# Redesigning a nanobody against ribosomal RNA large subunit methyltransferase H

The starting design is a nanobody modelled against ribosomal RNA large subunit methyltransferase H from unclassified Candidatus Peregrinibacteria. Nothing here is measured in a lab: the structures are computed, and each outcome reflects how a prediction rates the interface.

Target sequence, possibly a single domain: MFKITLIVVGKIKKDYENLEKEFTKRIKSFADLQTIEIPEGKTNDKERNKVIEGERILTSLPNGDNAPIFITLDEHGQELNSIAFANLLNNEKNFGKGKILFVIGGPYGLSSSILNQAKMKLSLSKMTFTHQMARLFFLEQLYRAFTIIEKKTYHY

Starting nanobody: QVQLVESGGGSVQPGGSLRLSCVVSGYTFSNYMFGWFRQVPGKGLEWVSGIVRGTTLTYYADSVKGRFTISQDNAKNTVYLQMNSLKPEDTAMYYCAANDLNFFFFRTNTYWGKGTQVTVSS

Backbone model:
């Protein structure tokens, strides 16, 4: 089964919980989705928090030759339309290792050490979103990509 | 208008090496992936390798893994295929392609070069 690991920083806000659960449930009909929550950094220094969070992410990464393709969400990353994003997943399913790791940073983004290790930096939009909203939008886009791969009617 | 121009083909003995180049010009900014394909006389088109534009995300057919390396220079709009440990069965016309991340060929979003010949023989 196609495996997706989603590393996120911080807990989802209560107001967003039901939407996250709904899209997670829908995605799980297509793929083995696991979510790993990394605690946010708790210092007064934004850059120090990004470093702390990056170290926690690195500890959670699988090691070795069979590790999944590592993709970060980053506003400066490459934008894909919905069809291209579906093709990315389908390529990895059919011609790759059958597993992908996505990382979504905390309120201040990801450290440069994490960004530089990614095989690809993916952007949802040139607009800035809160990390909570980016997490929800990513899950919706991930579900949409699977409906495109499986030729369901969700994508118009 | 998108154009792809391959170069670097030629004749080489088994075990030798060649480096193919593909220069991409025109309206390629929406193309998300570069790839190499090959056609052996009397056989269909075979996918060889692909790279997601602007990334280090690469893919290889099983027949070339460990011997071929795809790379890109985005400043020059150029994609490369380094072919090492060449075998007679690698003899083919090699085509460069650009598309929307789709390995399933013959999509309307795929642009093709004219090809460059690679011949591996004693």
């Amino acid at each position: 089964m196609f495996k997706i690991t989603l590393i996120v920083v911080g807990k989802i806000k209560k107001d967003y919980e039901n939407l996250e659960k709904e899209f997670t449930k829908r995605i799980k009909s297509f793929a083995d989705l696991q979510t790993i929550e990394i605690p946010e950094g708790k210092t007064n220094d934004k850059e120090r928090n990004k470093v702390i969070e990056g170290e926690r992410i690195l500890t959670s990464l699988p090691n070795g030759d069979n590790a999944p393709i590592f993709i970060t969400l980053d506003e400066h990353g490459q934008e894909l339309n919905s069809i291209a994003f579906a093709n990315l997943l389908n390529n990895e399913k059919n011609f790759g290792k059958g597993k992908i790791l996505f990382v979504i940073g905390g309120p201040y983004g990801l450290s440069s050490s994490i960004l530089n290790q990614a095989k690809m930096k993916l952007s949802l939009s040139k607009m800035t979103f809160t990390h909570q909203m980016a997490r929800l939008f990513f899950l919706e886009q991930l579900y949409r990509a699977f409906t495109i791969i499986e030729k369901k009617t969700y994508h118009y | 208008q998108v154009q792809l121009v391959e170069s670097g083909g030629g004749s080489v003995q088994p075990g030798g090496s060649l480096r193919l180049s593909c220069v991409v010009s025109g309206y390629t900014f929406s193309n998300y992936m570069f790839g190499w394909f090959r056609q052996v006389p009397g056989k269909g088109l075979e996918w060889v390798s692909g790279i997601v534009r602007g990334t280090t995300l690469t893919y290889y057919a099983d027949s070339v893994k460990g011997r071929f390396t795809i790379s890109q220079d985005n400043a020059k709009n150029t994609v490369y295929l380094q072919m090492n440990s060449l075998k007679p069965e690698d003899t083919a016309m090699y085509y460069c392609a650009a598309n929307d991340l789709n390995f399933f060929f013959f999509r309307t979003n795929t642009y093709w070069g004219k090809g460059t010949q690679v011949t591996v023989s004693s």

Residues are numbered sequentially along each chain, without an antibody scheme. The binder's CDR3 loop lies against a helical stretch of the target that includes Ala84, Asn87, Asn91 and Phe95, with CDR1 and framework Trp47 alongside. CDR2 reaches from that stretch to target Ile69, Lys119 and Met120. Each candidate is built on the running best and compared with it.

## T55S/D100Q

T55S/D100Q is predicted to be very harmful. In the starting design, binder Thr55 rests on target Met120, and Asp100 has a backbone hydrogen bond with target Asn87. Serine removes a methyl group, while glutamine adds length and drops a charge. The model can no longer place the binder reliably, and either change could be responsible.

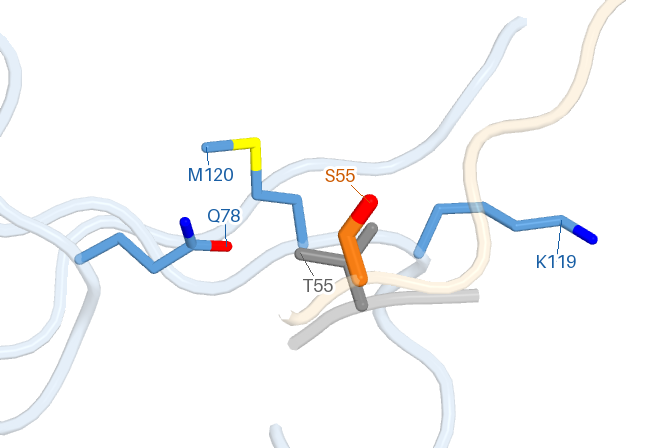
T55S near target Gln78, Lys119 and Met120, with the old side chain gray, the new one orange and target residues blue. Here and below, any dashes link polar atoms that lie close in one sampled model; the text counts only contacts that most of the models share.

## Y59L/F103W

Y59L/F103W comes out far behind in the prediction, with no dependable pose. Binder Tyr59 lies against target Asn91 and Gly96 and hydrogen-bonds to Glu92, which leucine's side chain cannot do. Binder Phe103 sits on target Asn91 and Phe95, where tryptophan may be too bulky.

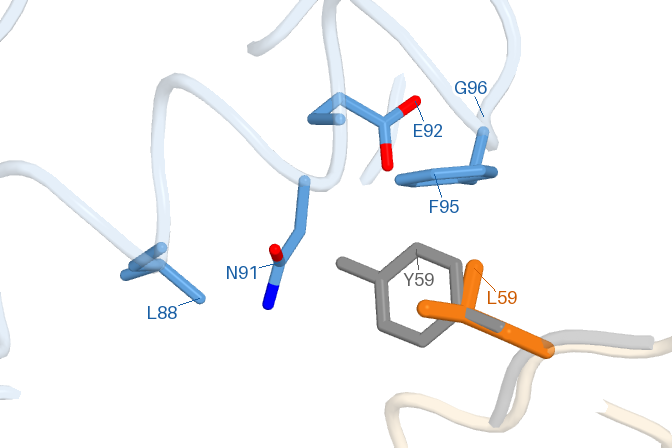
Y59L overlaid on the earlier pose, near target Asn91, Glu92 and Gly96.

## Y32S/D100K

The prediction puts Y32S/D100K far behind. In CDR1, Tyr32 covers target Leu80 and Ala84, a nonpolar patch that serine is probably too small to shield. Lysine meanwhile reverses the charge at binder position 100, beside target Asn87. No convincing arrangement emerges to separate these effects.

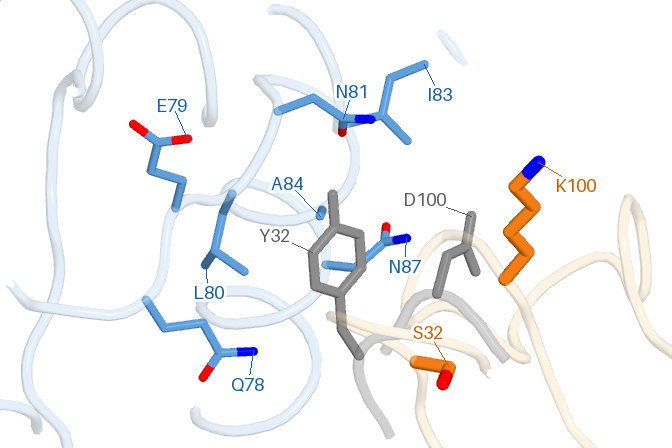
Y32S/D100K beside target Leu80, Ala84 and Asn87.

## L101S/N102E

L101S/N102E is predicted to do substantial harm, leaving the binder's placement uncertain. Binder Leu101 contacts target Leu80 and Ala84 and has a backbone hydrogen bond with Asn91, while its neighbor Asn102 leans on target Asn87. Losing a greasy side chain and adding an adjacent charge could both loosen the loop.

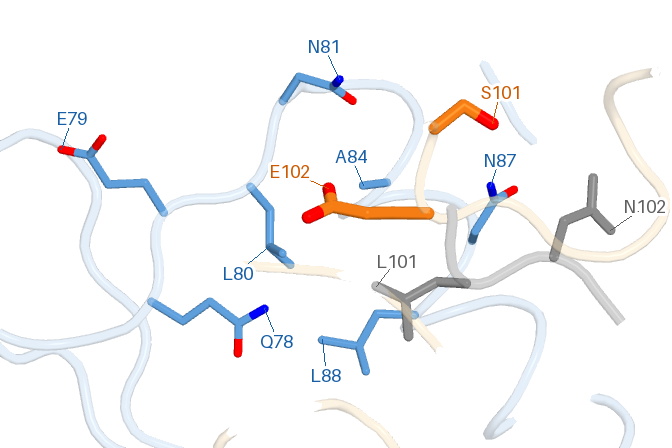
L101S/N102E overlaid on the earlier pose, near target Leu80, Ala84 and Asn87.

## R53K/Y59D

R53K/Y59D falls far behind in the prediction, without a trustworthy pose. Binder Arg53 only grazes target Gln78, and lysine keeps its charge. The likelier problem is Asp59, which gives up the tyrosine ring and would bring a negative charge near target Glu92.

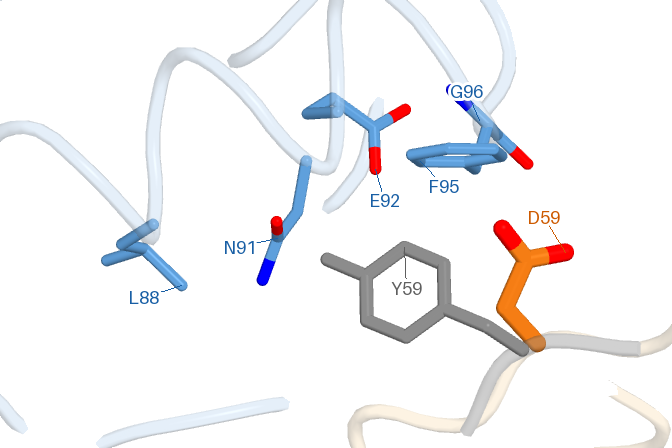
Y59D overlaid on the earlier pose, near target Asn91, Glu92 and Phe95.

## T55E/R107Y

T55E/R107Y is predicted to be strongly harmful, and the complex is unresolved. Glutamate puts a long, charged side chain where binder Thr55 meets nonpolar target Met120, plausibly a poor match. Binder Arg107 has no persistent target contact, though replacing it could affect the shape of CDR3.

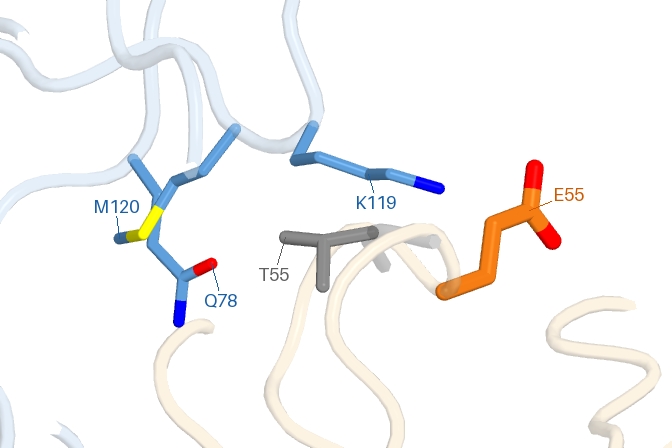
T55E overlaid on the earlier pose, near target Lys119 and Met120.

## D100T/L101S

D100T/L101S comes out well behind, with no reliable modelled pose. Threonine removes the binder's charge beside target Asn87, and serine strips away the bulk that meets target Leu80 and Ala84. Both positions have featured in other large setbacks, but neither has been changed alone.

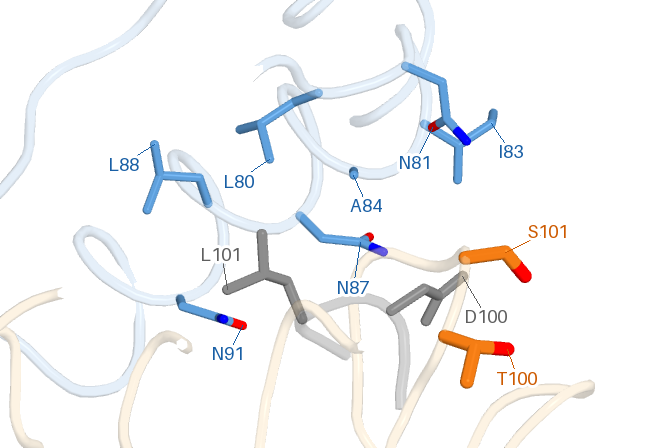
D100T/L101S overlaid on the earlier pose, near target Leu80, Ala84 and Asn87.

## L57I/F103Q

L57I/F103Q is predicted to be very helpful and becomes the running best. Binder Ile57 keeps leucine's contacts with target Ile69 and Lys119 and adds Met120, suggesting that its branching suits this largely nonpolar surface. Binder Gln103 gives up phenylalanine's packing on target Asn91 and Phe95 and makes a backbone hydrogen bond with Asn87.

The whole pose shifts, too. Binder Asn31 now hydrogen-bonds to target Gln78, binder Met33 meets target Asn91, and binder Val52 settles on target Leu88. The benefit may come from this reseating, and it belongs to the pair.

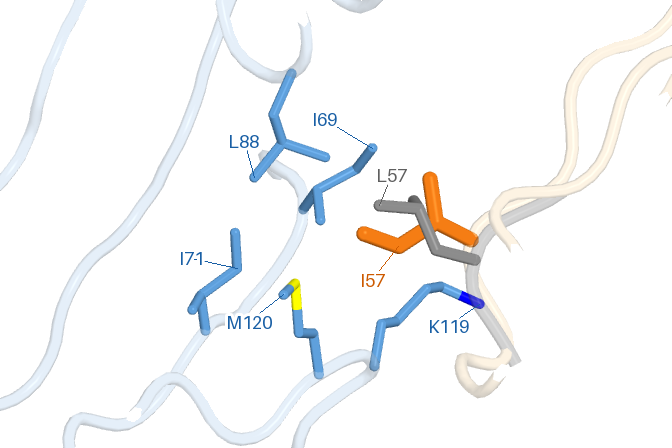
L57I beside target Ile69, Lys119 and Met120.

## T56D/N99Q

T56D/N99Q comes out ahead in the prediction, and both substitutions carry forward. Binder Asp56 preserves the backbone-to-backbone hydrogen bond with target Lys119, exchanging threonine's additional hydrogen bond for packing against that lysine. Their opposite charges may help.

In CDR3, Asn99 has no lasting target contact, whereas glutamine, one carbon longer, reaches target Asn91 with a hydrogen bond. Either end of the interface could supply the gain.

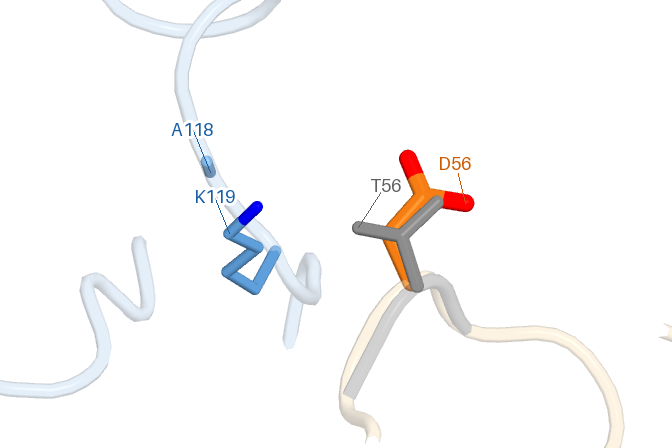
T56D beside target Ala118 and Lys119.

## N102F/N109T

N102F/N109T is predicted to be very harmful. Binder Asn102 brushes target Asn81, Ile83, Ala84 and Asn87, and phenylalanine finds only glancing contact with Ile83 and Asn87. Binder Thr109 loses asparagine's faint touch on target Asn87.

The larger losses lie elsewhere: binder Met33 and Gln99 lose their contacts with target Asn91, and binder Leu101 loses its backbone hydrogen bond with target Ala84. These peripheral positions may help hold CDR3 in shape.

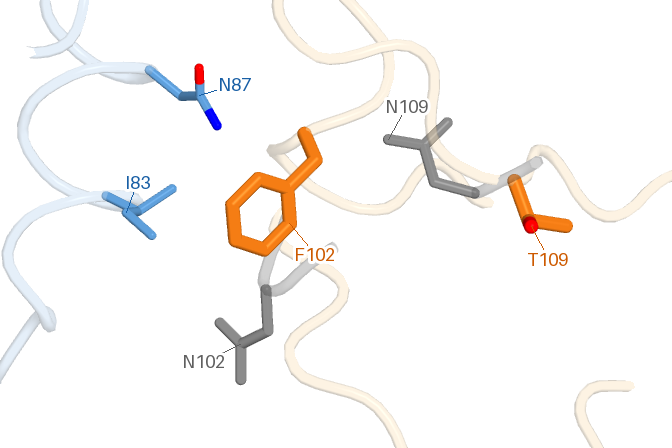
N102F/N109T near target Ile83 and Asn87, with the old binder overlaid on the new pose.

## R53L/N102R/F106L

R53L/N102R/F106L lands far behind in the prediction. Binder Leu53 skims target Gln78 just as arginine does, and binder Arg102 trades asparagine's light contacts for packing on target Asn81. Binder Phe106 rests on target Lys151, but leucine holds no steady contact. Losing that ring may matter, although these modest contact changes do not fully explain the drop.

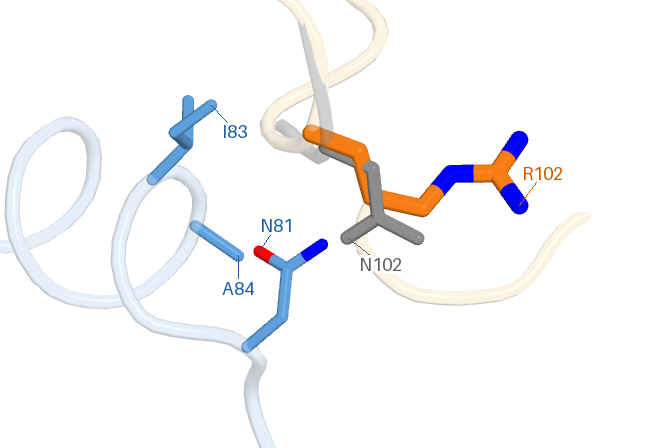
N102R beside target Asn81, Ile83 and Ala84.

## T55Y/Y59D

T55Y/Y59D is predicted to be severely harmful, with no credible placement of the binder. In the running best, Tyr59 spans target Ile69, Glu92, Phe95 and Gly96 and hydrogen-bonds to Glu92. Aspartate is too short to cover that surface and may repel the glutamate. A tyrosine at binder position 55 could also crowd target Met120.

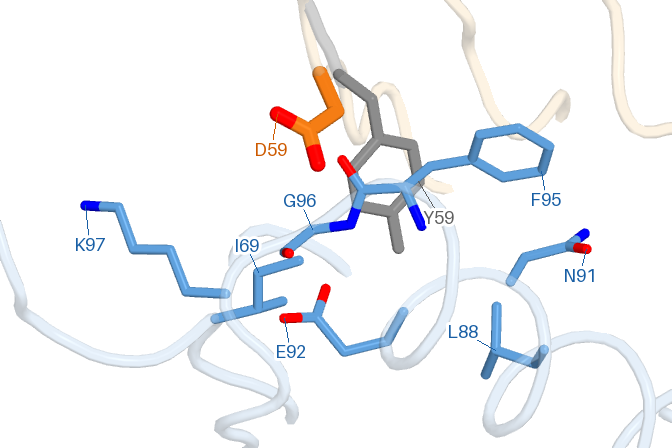
Y59D overlaid on the earlier pose, near target Ile69, Glu92, Phe95 and Gly96.

## V52I/L101I/F105Y

V52I/L101I/F105Y comes out behind in the prediction. Binder Ile52, though larger than valine, loosens the packing on target Leu88. Binder Ile101 retains leucine's packing and backbone hydrogen bonds with target Ala84 and Asn87. Binder Tyr105 leaves phenylalanine's spot on target Ile149 and only brushes Asn87, Asn90 and Lys151.

At target Asn91, binder Tyr59 gains a contact but Gln99 loses its hydrogen bond. Together, these small changes seem to disturb the fit along the helix.

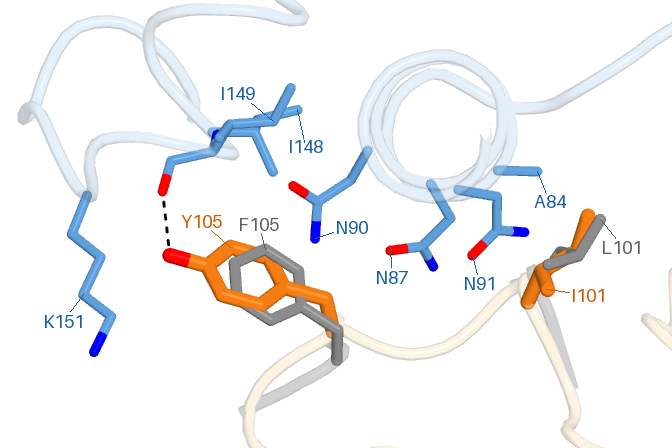
L101I/F105Y near target Ala84, Asn87, Ile149 and Lys151.

## T55S/F104D/F105H

T55S/F104D/F105H is predicted to be harmless, though it brings no clear gain and is not kept. Binder Ser55 still rests on target Met120, and Arg53 picks up a backbone hydrogen bond with target Gln78. Serine's acceptability here casts suspicion on D100Q in the first candidate, although the pose has since changed.

Binder Asp104 only grazes target Ile83, where phenylalanine packs against both Ile83 and Ile148. Binder His105 loses the contact with target Ile149. These two rings appear dispensable, unless the new hydrogen bond offsets their loss.

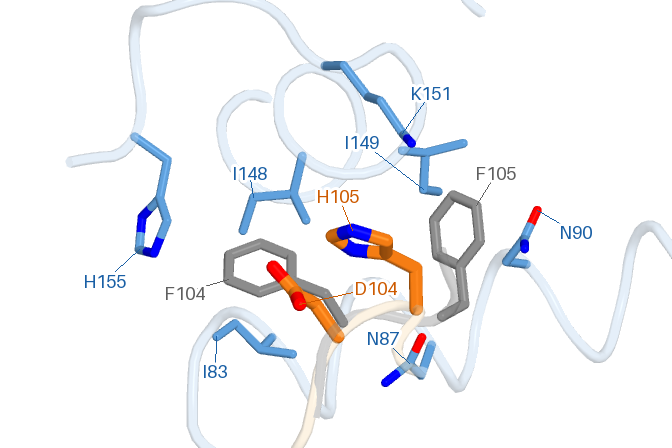
F104D/F105H near target Ile83, Ile148 and Ile149.

## R107G/N109F/T110H

R107G/N109F/T110H is predicted to be helpful and becomes the running best. Binder position 109 goes from a faint touch on target Asn87 to ring packing on Phe95. Binder Gly107 lightly meets target Asn87 and Asn90, where arginine has no steady contact. Position 110 stays off the target with either side chain.

Binder Phe106 now lies on target Ala86, Asn87 and Asn90, while Phe104 lets go of target Ile148. Glycine's flexibility may permit this rearrangement, but the three substitutions share the credit.

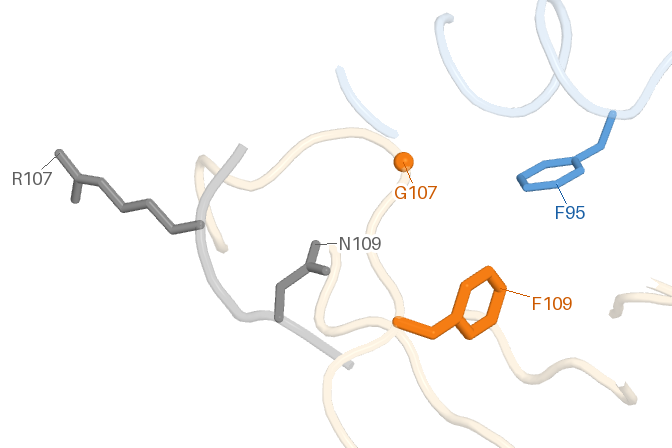
R107G/N109F near target Phe95, with the old binder overlaid on the new pose.

## Q99R/Q103G

The prediction places Q99R/Q103G behind. Binder Arg99 hydrogen-bonds to target Asn87 as well as glutamine's partner, Asn91, and Gly103 keeps the backbone bond with Asn87. Binder Tyr59 also gains contact with target Asn91.

However, binder Met33 loses its packing on target Asn91, and binder Phe109 loses target Phe95. Arginine's bulk or glycine's flexibility may unsettle these neighbors, outweighing the extra hydrogen bond.

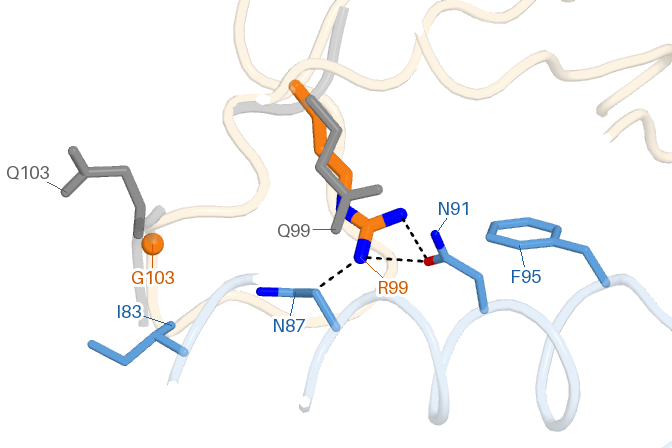
Q99R/Q103G near target Asn87, Asn91 and Phe95.

## G54P/I57V/Y59D

G54P/I57V/Y59D is predicted to be very harmful and yields no dependable pose. Proline constrains CDR2 where Gly54 skims target Gln78, and valine shortens the side chain facing target Ile69, Lys119 and Met120. Aspartate again removes the binder's ring beside target Glu92 and Phe95. Every candidate carrying Y59D loses its pose, making that substitution the leading suspect.

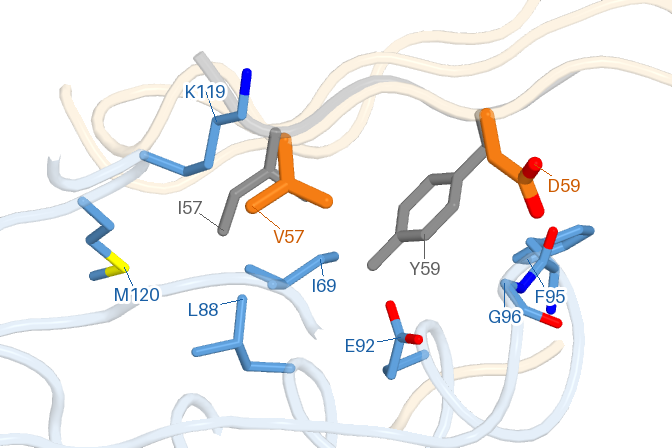
I57V/Y59D overlaid on the earlier pose, near target Ile69, Glu92, Phe95 and Met120.

## The final design

The overall best carries T56D/L57I/N99Q/F103Q/R107G/N109F/T110H. It comes out far ahead of the start in the prediction, with a confidently modelled interface.

Final nanobody: QVQLVESGGGSVQPGGSLRLSCVVSGYTFSNYMFGWFRQVPGKGLEWVSGIVRGTDITYYADSVKGRFTISQDNAKNTVYLQMNSLKPEDTAMYYCAAQDLNQFFFGTFHYWGKGTQVTVSS

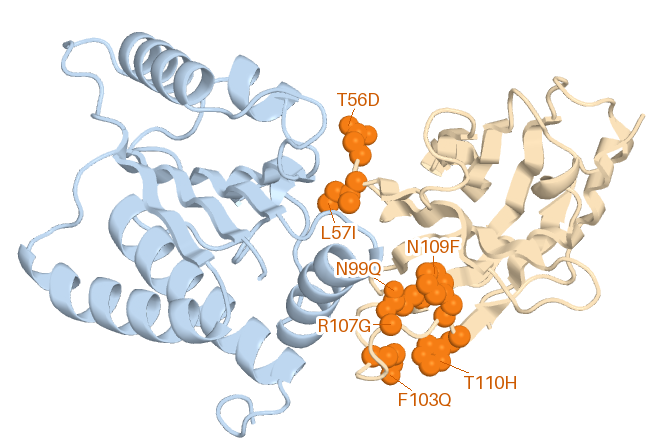
The final complex, with the target pale blue, the binder pale orange and side chains that differ from the start as orange spheres.

## What this target wants from a binder

In CDR2, the predictions favor Tyr59, whose ring and hydroxyl suit the surface around target Glu92 and Phe95. They also favor branched, nonpolar Ile57 against target Ile69 and Met120, compact Val52 on target Leu88, and a small residue at binder position 55. Binder Asp56 pairs its backbone with target Lys119.

Along the target helix, the favored design combines hydrogen bonds with packing. Binder Gln99 bonds to target Asn91, while Leu101 and Gln103 make backbone bonds in the region of target Ala84 and Asn87. Binder Phe106, next to flexible Gly107, covers target Ala86, Asn87, Asn90 and Ile148. Binder Met33, Trp47 and Phe109 gather around target Phe95, and binder Asn31 bonds to target Gln78.

The predictions argue against aspartate or leucine at binder position 59, glutamate or tyrosine at 55, and serine at 101. Every candidate replacing binder Asp100 or Asn102 also falls far behind, while positions 104 and 105 appear more forgiving. Because substitutions always come in groups, these preferences remain inferences about combinations.